# Mutating a nanobody against an HNH domain-containing protein

The target is an HNH domain-containing protein from Bacteroidota.

Target sequence: MSISTEVKRKLWASSGGYCGKPDCHADLFPFFESGEITNIEELAHIIGQRENGPRGKNNLPISQRDEFENIILLCPTCHTTIDKNPQLFPNDTIKQWKKNHVESIKNLFHAPKFDSRKEAAKYLRLLFAENKAIFDKYGPYSENAKTKPMETEFMWEKLSIQKLLPNNRKIESTVEQNQELLRDNEFGLFIEFKLHRAGFEYNKISGDVNSTVPTFPIDFENIFQ

Starting nanobody, numbered sequentially along its chain: QVQLQESGGGLVQAGGSLRLSCAASGSSISRYYMDWDRQAPGKQRELVATITRLGWIYYADSVKGRFTISRDNAKNTVYLQMNSLKPEDTAVYYCNAGKRDDDGSIENYWGQGTQVTVSS

Computed backbone of the complex, before any changes:
């Protein structure tokens, strides 16, 4: 048995691209000196995949151990640590780590309210910059997509789900929370962005290659500026 | 597992055109990146063109501007439109379906090939 594509995509979306161990939270896509991003995530079974493996003695049927609820995303160091020390890391502890991590990622969408357009723009700048860096390096029009399309598409899919989707949700909630700061010409841009965000998210979560994604609105990255 | 069957090869004069088809069965090609490779007598097999699951395309320098890869997921078929053919395009053309698993391993499935012969 193996972990299904649907379960993997759910795990990617819920992890936010970070290790689920509370004292770690390592970025699962670290940069190297070459400017390359590497995927180091590991899909760790909470109840061991086999009965003779770490934490494997449990009433959960083997056929259910590859389900979303029994898997946590970890960096290699943390995955090795829990599997080599199962008595120190019992099932219930790791399940609570996953619950807390998923809740923390959901809480990233609680957007601050700002008194000025300048403060709102400053807050959004890092989110837009990260999205642009990923898009430029790994997106469909990148130099990498032209020269090594299979490897680049693999990274684009993972980074889209684990970084772009949460960043876009945070951008949306921040503009929503600060709507009174929008100029008249910015309301249309924001509506277009919301359509883009929803369509892009559907495209990446469903895996439906035939779905269309509304175009990212030109100049939206300059909202509040 | 996916099974691939190439068709559309044949004899054509230099400057002419052919359209190769690769029909898949057993699984949807929507889950695979698809390649066309070719092998001329006495030469190593070479990558000609790639189209990924998302439609990202690569061409070898020797065929850029003359060949076009496309996919039709509804018909479970990949195409190679070959225009302005030259005698050096003479080869057996192979279709390949590839998939990268999450652990980084690669699965590949090959067709049996179709002969393209370009006469001067």
């Amino acid at each position: 048995m193996s972990i299904s594509t649907e379960v993997k995509r759910k795990l990617w979306a819920s992890s936010g691209g970070y290790c689920g161990k509370p004292d770690c939270h390592a970025d699962l896509f670290p940069f190297f000196e070459s400017g390359e991003i590497t995927n180091i995530e590991e899909l760790a079974h909470i109840i061991g995949q086999r009965e003779n493996g770490p934490r494997g003695k449990n009433n959960l049927p083997i056929s259910q151990r590859d389900e979303f609820e029994n898997i946590i995303l970890l960096c290699p160091t943390c995955h090795t640590t829990i599997d080599k020390n199962p008595q120190l890391f019992p099932n219930d502890t790791i399940k609570q780590w996953k619950k807390n991590h998923v809740e923390s990622i959901k809480n990233l969408f609680h957007a601050p309210k700002f008194d000025s357009r300048k403060e709102a723009a400053k807050y959004l700048r890092l989110l837009f910059a990260e999205n642009k860096a990923i898009f430029d390096k790994y997106g469909p029009y990148s130099e990498n997509a032209k020269t090594k399309p299979m490897e680049t598409e693999f990274m684009w899919e993972k980074l889209s789900i684990q970084k772009l989707l949460p960043n876009n949700r945070k951008i949306e909630s921040t503009v929503e929370q600060n709507q009174e700061l929008l100029r008249d010409n910015e309301f249309g841009l924001f509506i277009e962005f919301k359509l883009h965000r929803a369509g892009f998210e559907y495209n990446k979560i469903s895996g439906d290659v035939n779905s269309t994604v509304p175009t990212f609105p030109i100049d939206f990255e300059n909202i509040f500026q | 597992q996916v099974q691939l069957q190439e068709s559309g090869g044949g004899l054509v004069q230099a400057g002419g055109s052919l359209r190769l088809s690769c029909a898949a069965s057993g699984s949807s090609i929507s889950r695979y990146y698809m390649d066309w490779d070719r092998q001329a007598p006495g030469k190593q097999r070479e990558l000609v063109a790639t189209i990924t699951r998302l439609g990202w395309i690569y061409y070898a320098d020797s065929v850029k501007g003359r060949f076009t890869i496309s996919r039709d997921n509804a018909k479970n078929t990949v195409y190679l439109q070959m225009n302005s053919l030259k005698p050096e395009d003479t080869a057996v053309y192979y279709c390949n379906a590839g998939k990268r698993d999450d652990d980084g391993s690669i699965e590949n499935y090959w067709g049996q090939g179709t002969q393209v012969t370009v006469s001067s």

All structures and outcomes here are computed predictions, and none has been tested by experiment.

## Leu54Lys

The predicted effect of Leu54Lys on binding, judged against the starting design, is a reduction. Leu54, in the nanobody's CDR2 loop, lies against the target's helical residues Glu153 and Glu157, and its backbone forms a hydrogen bond with Glu153. A lysine might seem a natural partner for two glutamates, yet the variant cannot be placed reliably on the target. Glutamate also has nonpolar carbons beneath its charged tip, and leucine may cover these better than a flexible, charged chain can. The mutation is dropped.

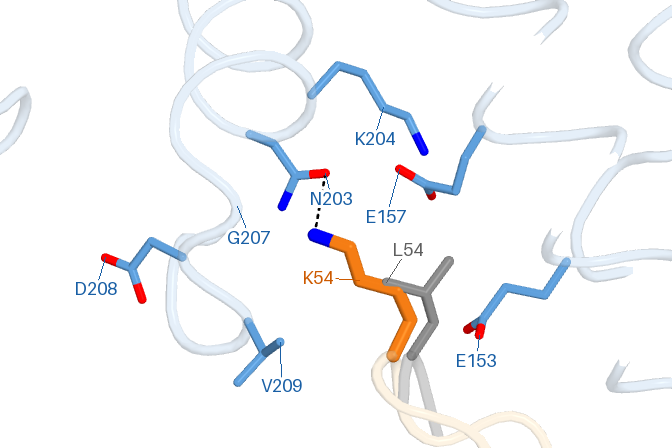
Leu54Lys near the target's Glu153, Glu157 and Val209, with the old side chain in gray, the new one in orange and target residues in blue. These views use one predicted model apiece and draw its polar contacts as dashes; the description keeps to bonds found in a majority of the models.

## Thr50Leu and Arg100Leu

Thr50Leu with Arg100Leu, compared with the starting design, is predicted to reduce affinity for the target. Beforehand, Thr50 in CDR2 touches the target's Met150, and Arg100 in CDR3 rests on its Phe154. Both partners are hydrophobic, so leucine is chemically plausible at either site, but the variant has no dependable binding geometry. The loss cannot be assigned to one mutation or the other, and neither is kept.

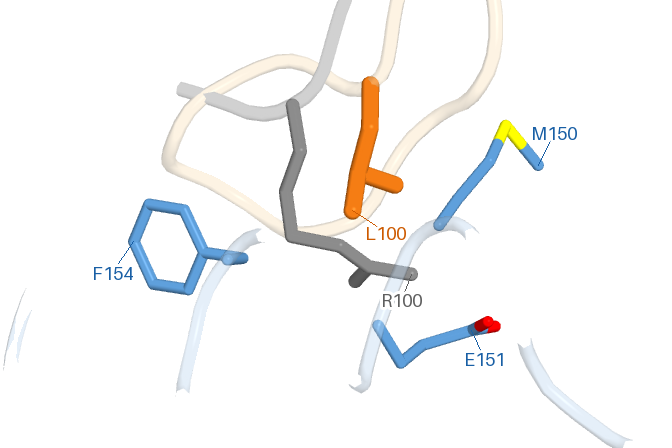
Arg100Leu beside the target's Met150, Glu151 and Phe154.

## Tyr33Trp

With Tyr33Trp, the binder is predicted to perform about like the starting design. Tyr33, in CDR1, leans on the target's Met150, and tryptophan does the same. The larger ring finds no additional partner, which may be why it brings no clear benefit. Tyrosine stays.

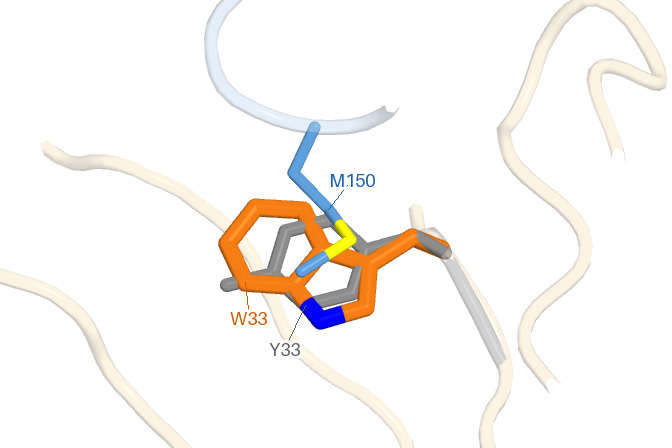
Tyr33Trp next to the target's Met150.

## Leu54Val

The computed effect of Leu54Val on binding, relative to the starting design, is a reduction. The contacts of Leu54 with the target's Glu153 and Glu157 give way to an uncertain pose. Valine is nonpolar too, but it is shorter and branches closer to the backbone, so the result suggests that reach and shape matter here as well as hydrophobicity. Leucine is retained.

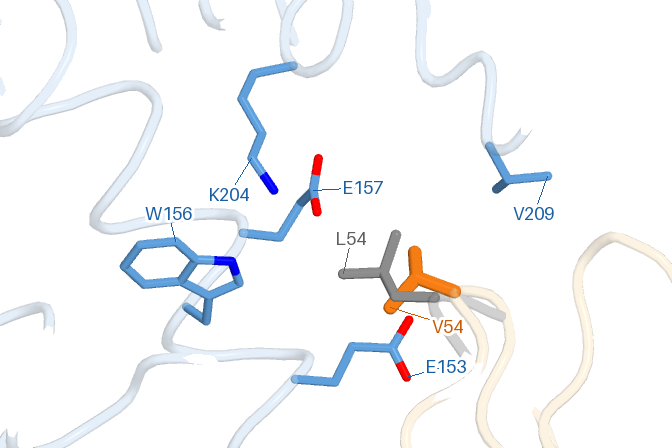
Leu54Val among the target's Glu153, Trp156, Glu157 and Val209.

## Tyr33Gly

Tyr33Gly, compared with the starting design, is predicted to enhance affinity greatly. Where the tyrosine ring presses on the target's Met150, glycine only grazes it. Losing a contact does not in itself explain a gain. One possibility is that a bulky ring, whether tyrosine or tryptophan, crowds Met150, and that removing it lets the neighboring CDR2 settle more comfortably. Glycine may also change the conformations open to CDR1. This variant becomes the best design so far, and Gly33 is carried forward.

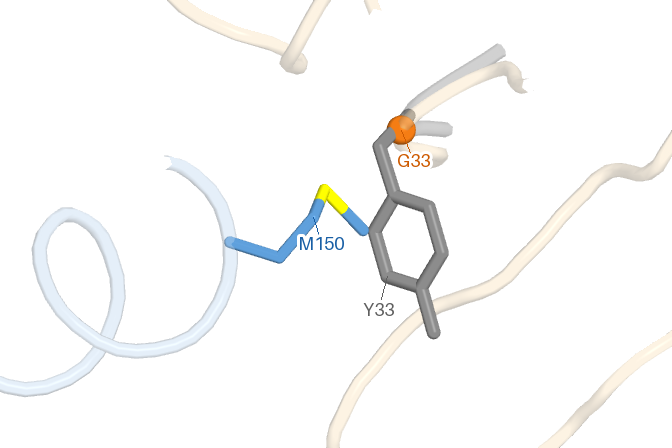
Tyr33Gly beside the target's Met150.

## Thr50Ile

With Thr50Ile, the binder is predicted to outperform the best design so far. In the Gly33 design, Thr50 sits against the target's Pro149 and Met150, and isoleucine keeps both partners. It branches at the same carbon as threonine but replaces the hydroxyl with hydrocarbon, which probably suits this nonpolar patch better. The gain comes even though the binder's Tyr58 loses a contact with the target's Thr147.

The earlier variant with leucine here also carries Arg100Leu and still has Tyr33, so it offers no direct comparison of leucine with isoleucine. Ile50 joins Gly33 in the best design so far.

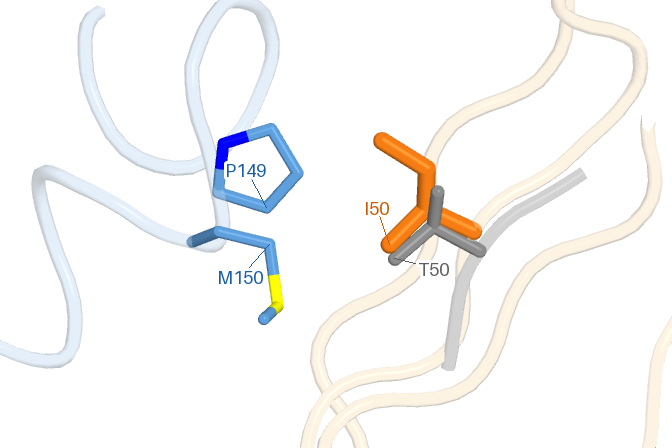
Thr50Ile against the target's Pro149 and Met150.

## Trp56Leu and Asp102Tyr

The modelled effect of Trp56Leu with Asp102Tyr on binding, judged against the best design so far, is a reduction. Trp56, in CDR2, spans the target's loop residues Gly139 and Pro140 and its helical residues Ala145, Pro149, Thr152, Glu153 and Trp156. Leucine reaches only Pro140, Ala145 and Pro149.

In CDR3, Asp102 packs against the target's Lys8, forms a salt bridge with it, and makes a backbone hydrogen bond to Asn39. Tyrosine instead lies against the target's Trp12 and Lys158, hydrogen bonding to the backbone of the latter. The binder's Asp103 takes over the salt bridge to Lys8, and its Arg53 gains a backbone hydrogen bond to Glu153. The reduced coverage at position 56 is a plausible cause of the decline, but this variant does not separate the two mutations. Both are discarded.

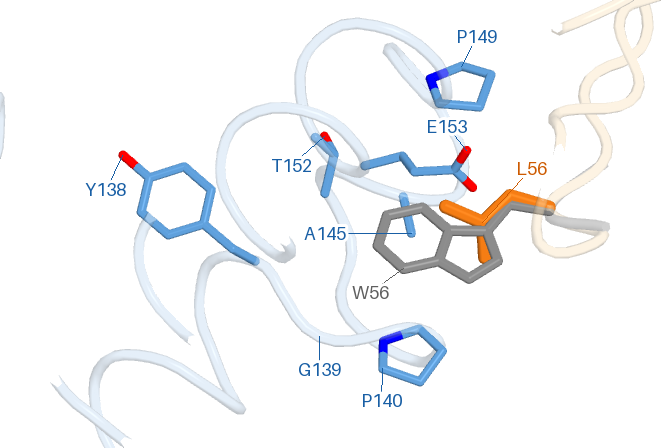
Trp56Leu with the target's Gly139, Pro140, Ala145, Pro149, Thr152 and Glu153.

## Leu54Thr

Leu54Thr, compared with the best design so far, is predicted to reduce affinity sharply. Threonine keeps the backbone hydrogen bond and the packing with the target's Glu153, and even adds another hydrogen bond to it, but it no longer reaches Glu157. The new bond apparently cannot replace the nonpolar coverage that leucine supplies, perhaps because a hydroxyl must give up bonds to water to form it. The mutation is not kept.

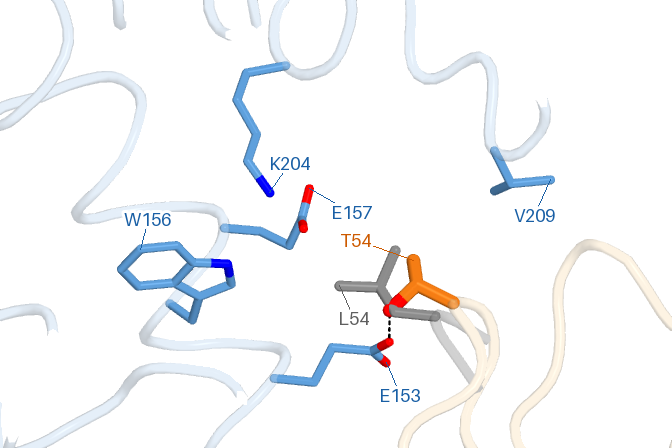
Leu54Thr near the target's Glu153, Trp156, Glu157 and Val209.

## Trp56Ser

With Trp56Ser, the binder is predicted to fall far short of the best design so far. The broad indole that bridges the target's Gly139–Pro140 loop and the helical surface around Pro149 and Trp156 is replaced by a small polar group, and no reliable pose remains. This single mutation points to Trp56 as an anchor, probably because it covers so much surface, and the variant with leucine here fits that reading. Tryptophan stays.

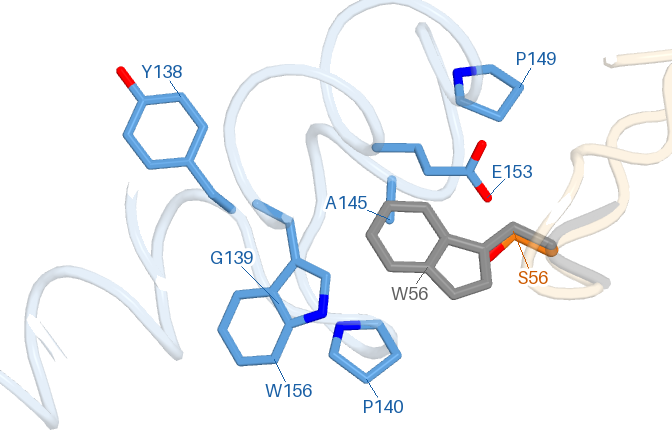
Trp56Ser, with the variant laid onto the earlier design's pose, near the target's Gly139, Pro140, Ala145, Pro149 and Trp156.

## Leu54Lys in the Gly33, Ile50 design

The predicted effect of Leu54Lys on binding, now judged against the design carrying Gly33 and Ile50, is a large reduction. As before, leucine's fit against the target's Glu153 and Glu157 gives way to a complex that cannot be modelled with confidence. Improvements elsewhere do not make lysine acceptable, which suggests that the difficulty is local. Leu54 remains.

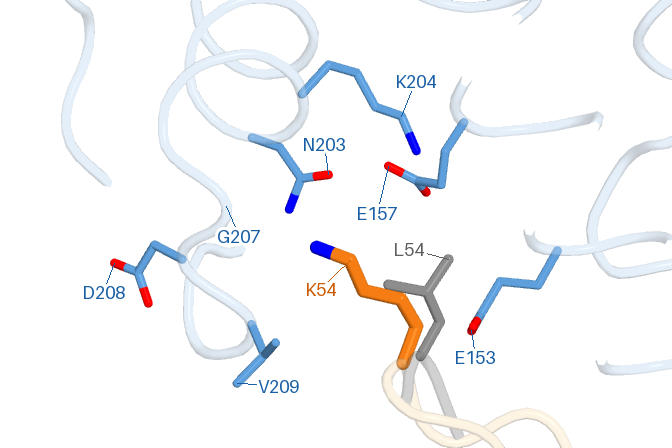
Leu54Lys beside the target's Glu153, Glu157, Lys204 and Val209.

## Leu54Gly

Leu54Gly, set against the best design so far, is expected to weaken affinity greatly. The backbone hydrogen bond to the target's Glu153 survives, but the packing against Glu153 and Glu157 disappears with the side chain. The binder's Trp56 also loses touch with the target's Pro149. Leucine therefore seems both to make contacts of its own and to help seat the nearby tryptophan. The variant is set aside.

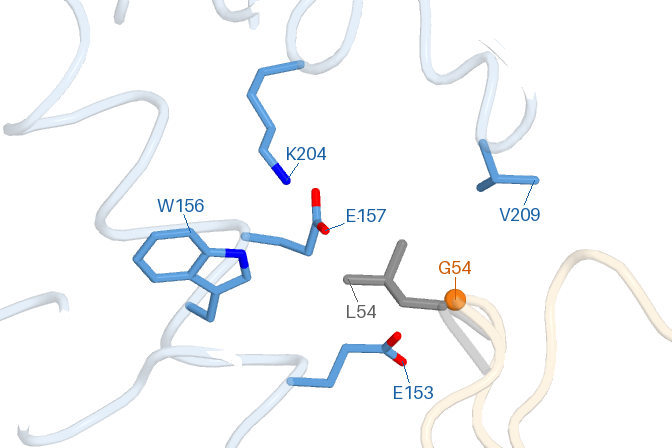
Leu54Gly near the target's Glu153, Trp156, Glu157 and Val209.

## Leu54Phe and Asp103Arg

With Leu54Phe and Asp103Arg, the binder is predicted to perform far below the best design so far. Phenylalanine preserves leucine's contacts with the target's Glu153 and Glu157, including the backbone hydrogen bond, and extends to Val209. In CDR3, Asp103 only brushes the target's Asn39, and arginine finds no lasting partner. The binder's Arg100 gains a contact with Glu151.

These contacts do not explain so large a loss. The ring may fit awkwardly, or the charge reversal may be unfavorable near the target's Lys8, but neither mutation is examined alone. Neither is carried forward.

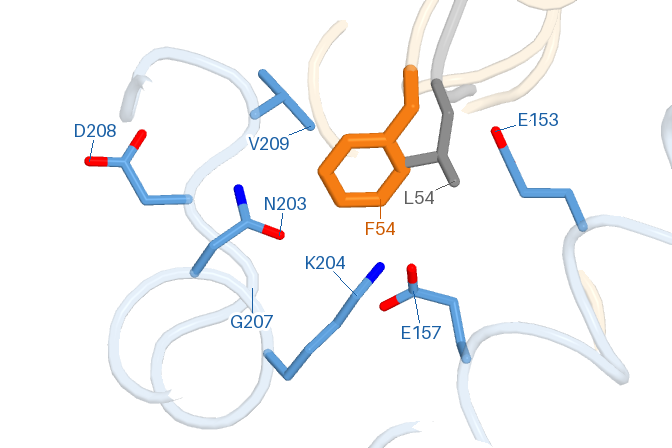
Leu54Phe with the target's Glu153, Glu157, Lys204 and Val209.

## Ile50Asn

The computed effect of Ile50Asn on binding, relative to the best design so far, is a large reduction. Isoleucine rests on the target's Pro149 and Met150, whereas the asparagine variant has no well-defined pose. Those side chains offer an amide little opportunity for hydrogen bonding, so burying it there is probably costly. The order of isoleucine, threonine and asparagine is consistent with a preference for nonpolar surface. Ile50 is retained.

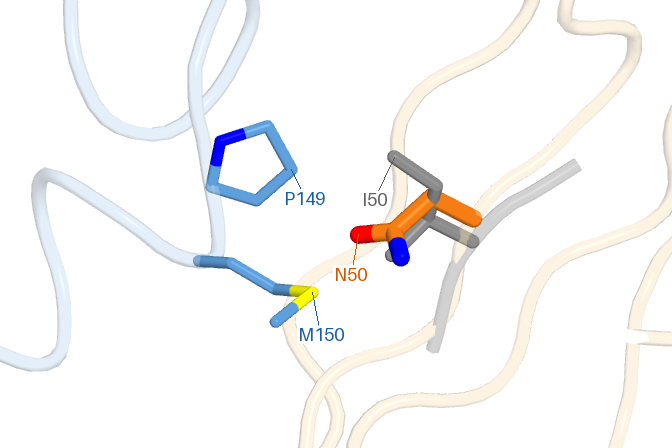
Ile50Asn beside the target's Pro149 and Met150.

## Tyr58Lys and Arg100Tyr

Tyr58Lys with Arg100Tyr, compared with the best design so far, is predicted to enhance affinity for the target. In CDR2, lysine keeps the contact that Tyr58 makes with the target's Pro149 and adds a hydrogen bond to the backbone of Thr147. Its long chain can pack while its amino group serves as a donor.

In CDR3, Arg100 touches only the target's Phe154, while tyrosine lies across Met150, Glu151 and Phe154. A flat aromatic ring is a good chemical match for methionine and phenylalanine. Both changes look useful, though their separate contributions are unknown, and both are kept.

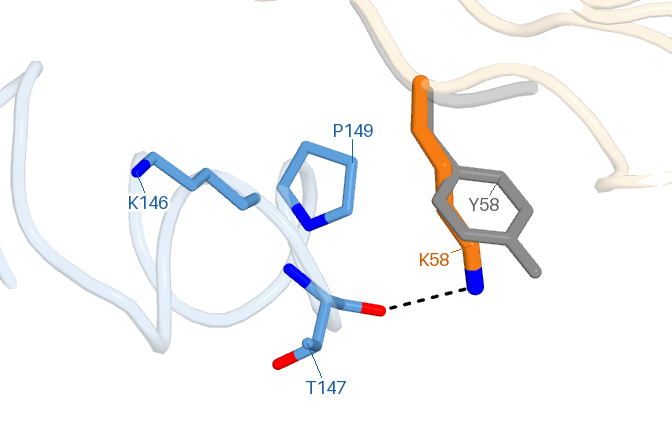
Tyr58Lys near the target's Lys146, Thr147 and Pro149.

## The resulting design

The best design overall carries Tyr33Gly, Thr50Ile, Tyr58Lys and Arg100Tyr. It is predicted to bind far better than the starting nanobody, and its interface is modelled with confidence.

Final sequence: QVQLQESGGGLVQAGGSLRLSCAASGSSISRYGMDWDRQAPGKQRELVAIITRLGWIKYADSVKGRFTISRDNAKNTVYLQMNSLKPEDTAVYYCNAGKYDDDGSIENYWGQGTQVTVSS

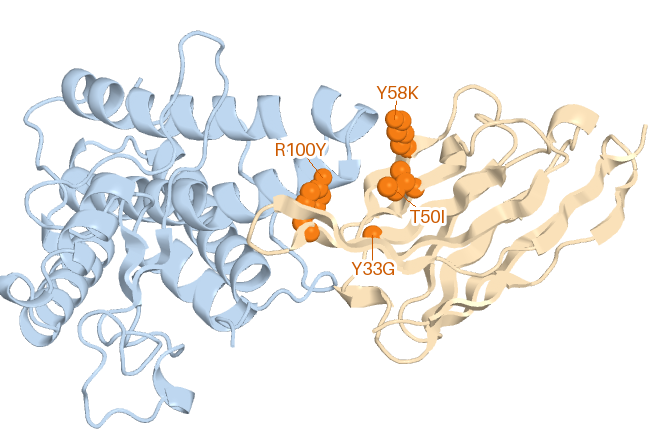
The whole final complex, with the target in pale blue, the binder in pale orange and the side chains that differ from the start as orange spheres.

## What this target wants from a binder

The predictions favor a binder that covers the target's helical surface from Pro149 to Glu157, chiefly with CDR2. They favor a broad tryptophan at binder position 56, reaching across to Gly139 and Pro140, and a leucine at 54, fitted against Glu153 and Glu157. Around Pro149 and Met150, they prefer nonpolar isoleucine at 50 and glycine in place of a large ring at 33. Lysine at 58 and tyrosine at 100 are favored as a pair, reaching the backbone of Thr147 and the patch around Phe154.

Polar contacts complete the modelled interface. The binder's Thr52 hydrogen bonds to Glu153, Arg53 forms a salt bridge with Glu157 despite lying near the target's like-charged Arg9, and Asp102 pairs with Lys8. None of these binder residues is mutated alone, so their individual value is uncertain.

The predictions argue against shrinking Trp56, placing a polar amide at 50, or exchanging Leu54 for a shorter, polar or positively charged residue, even with acidic neighbors so close. On this surface, they tend to reward a well-fitted side chain more than an extra contact or an apparent match of charges.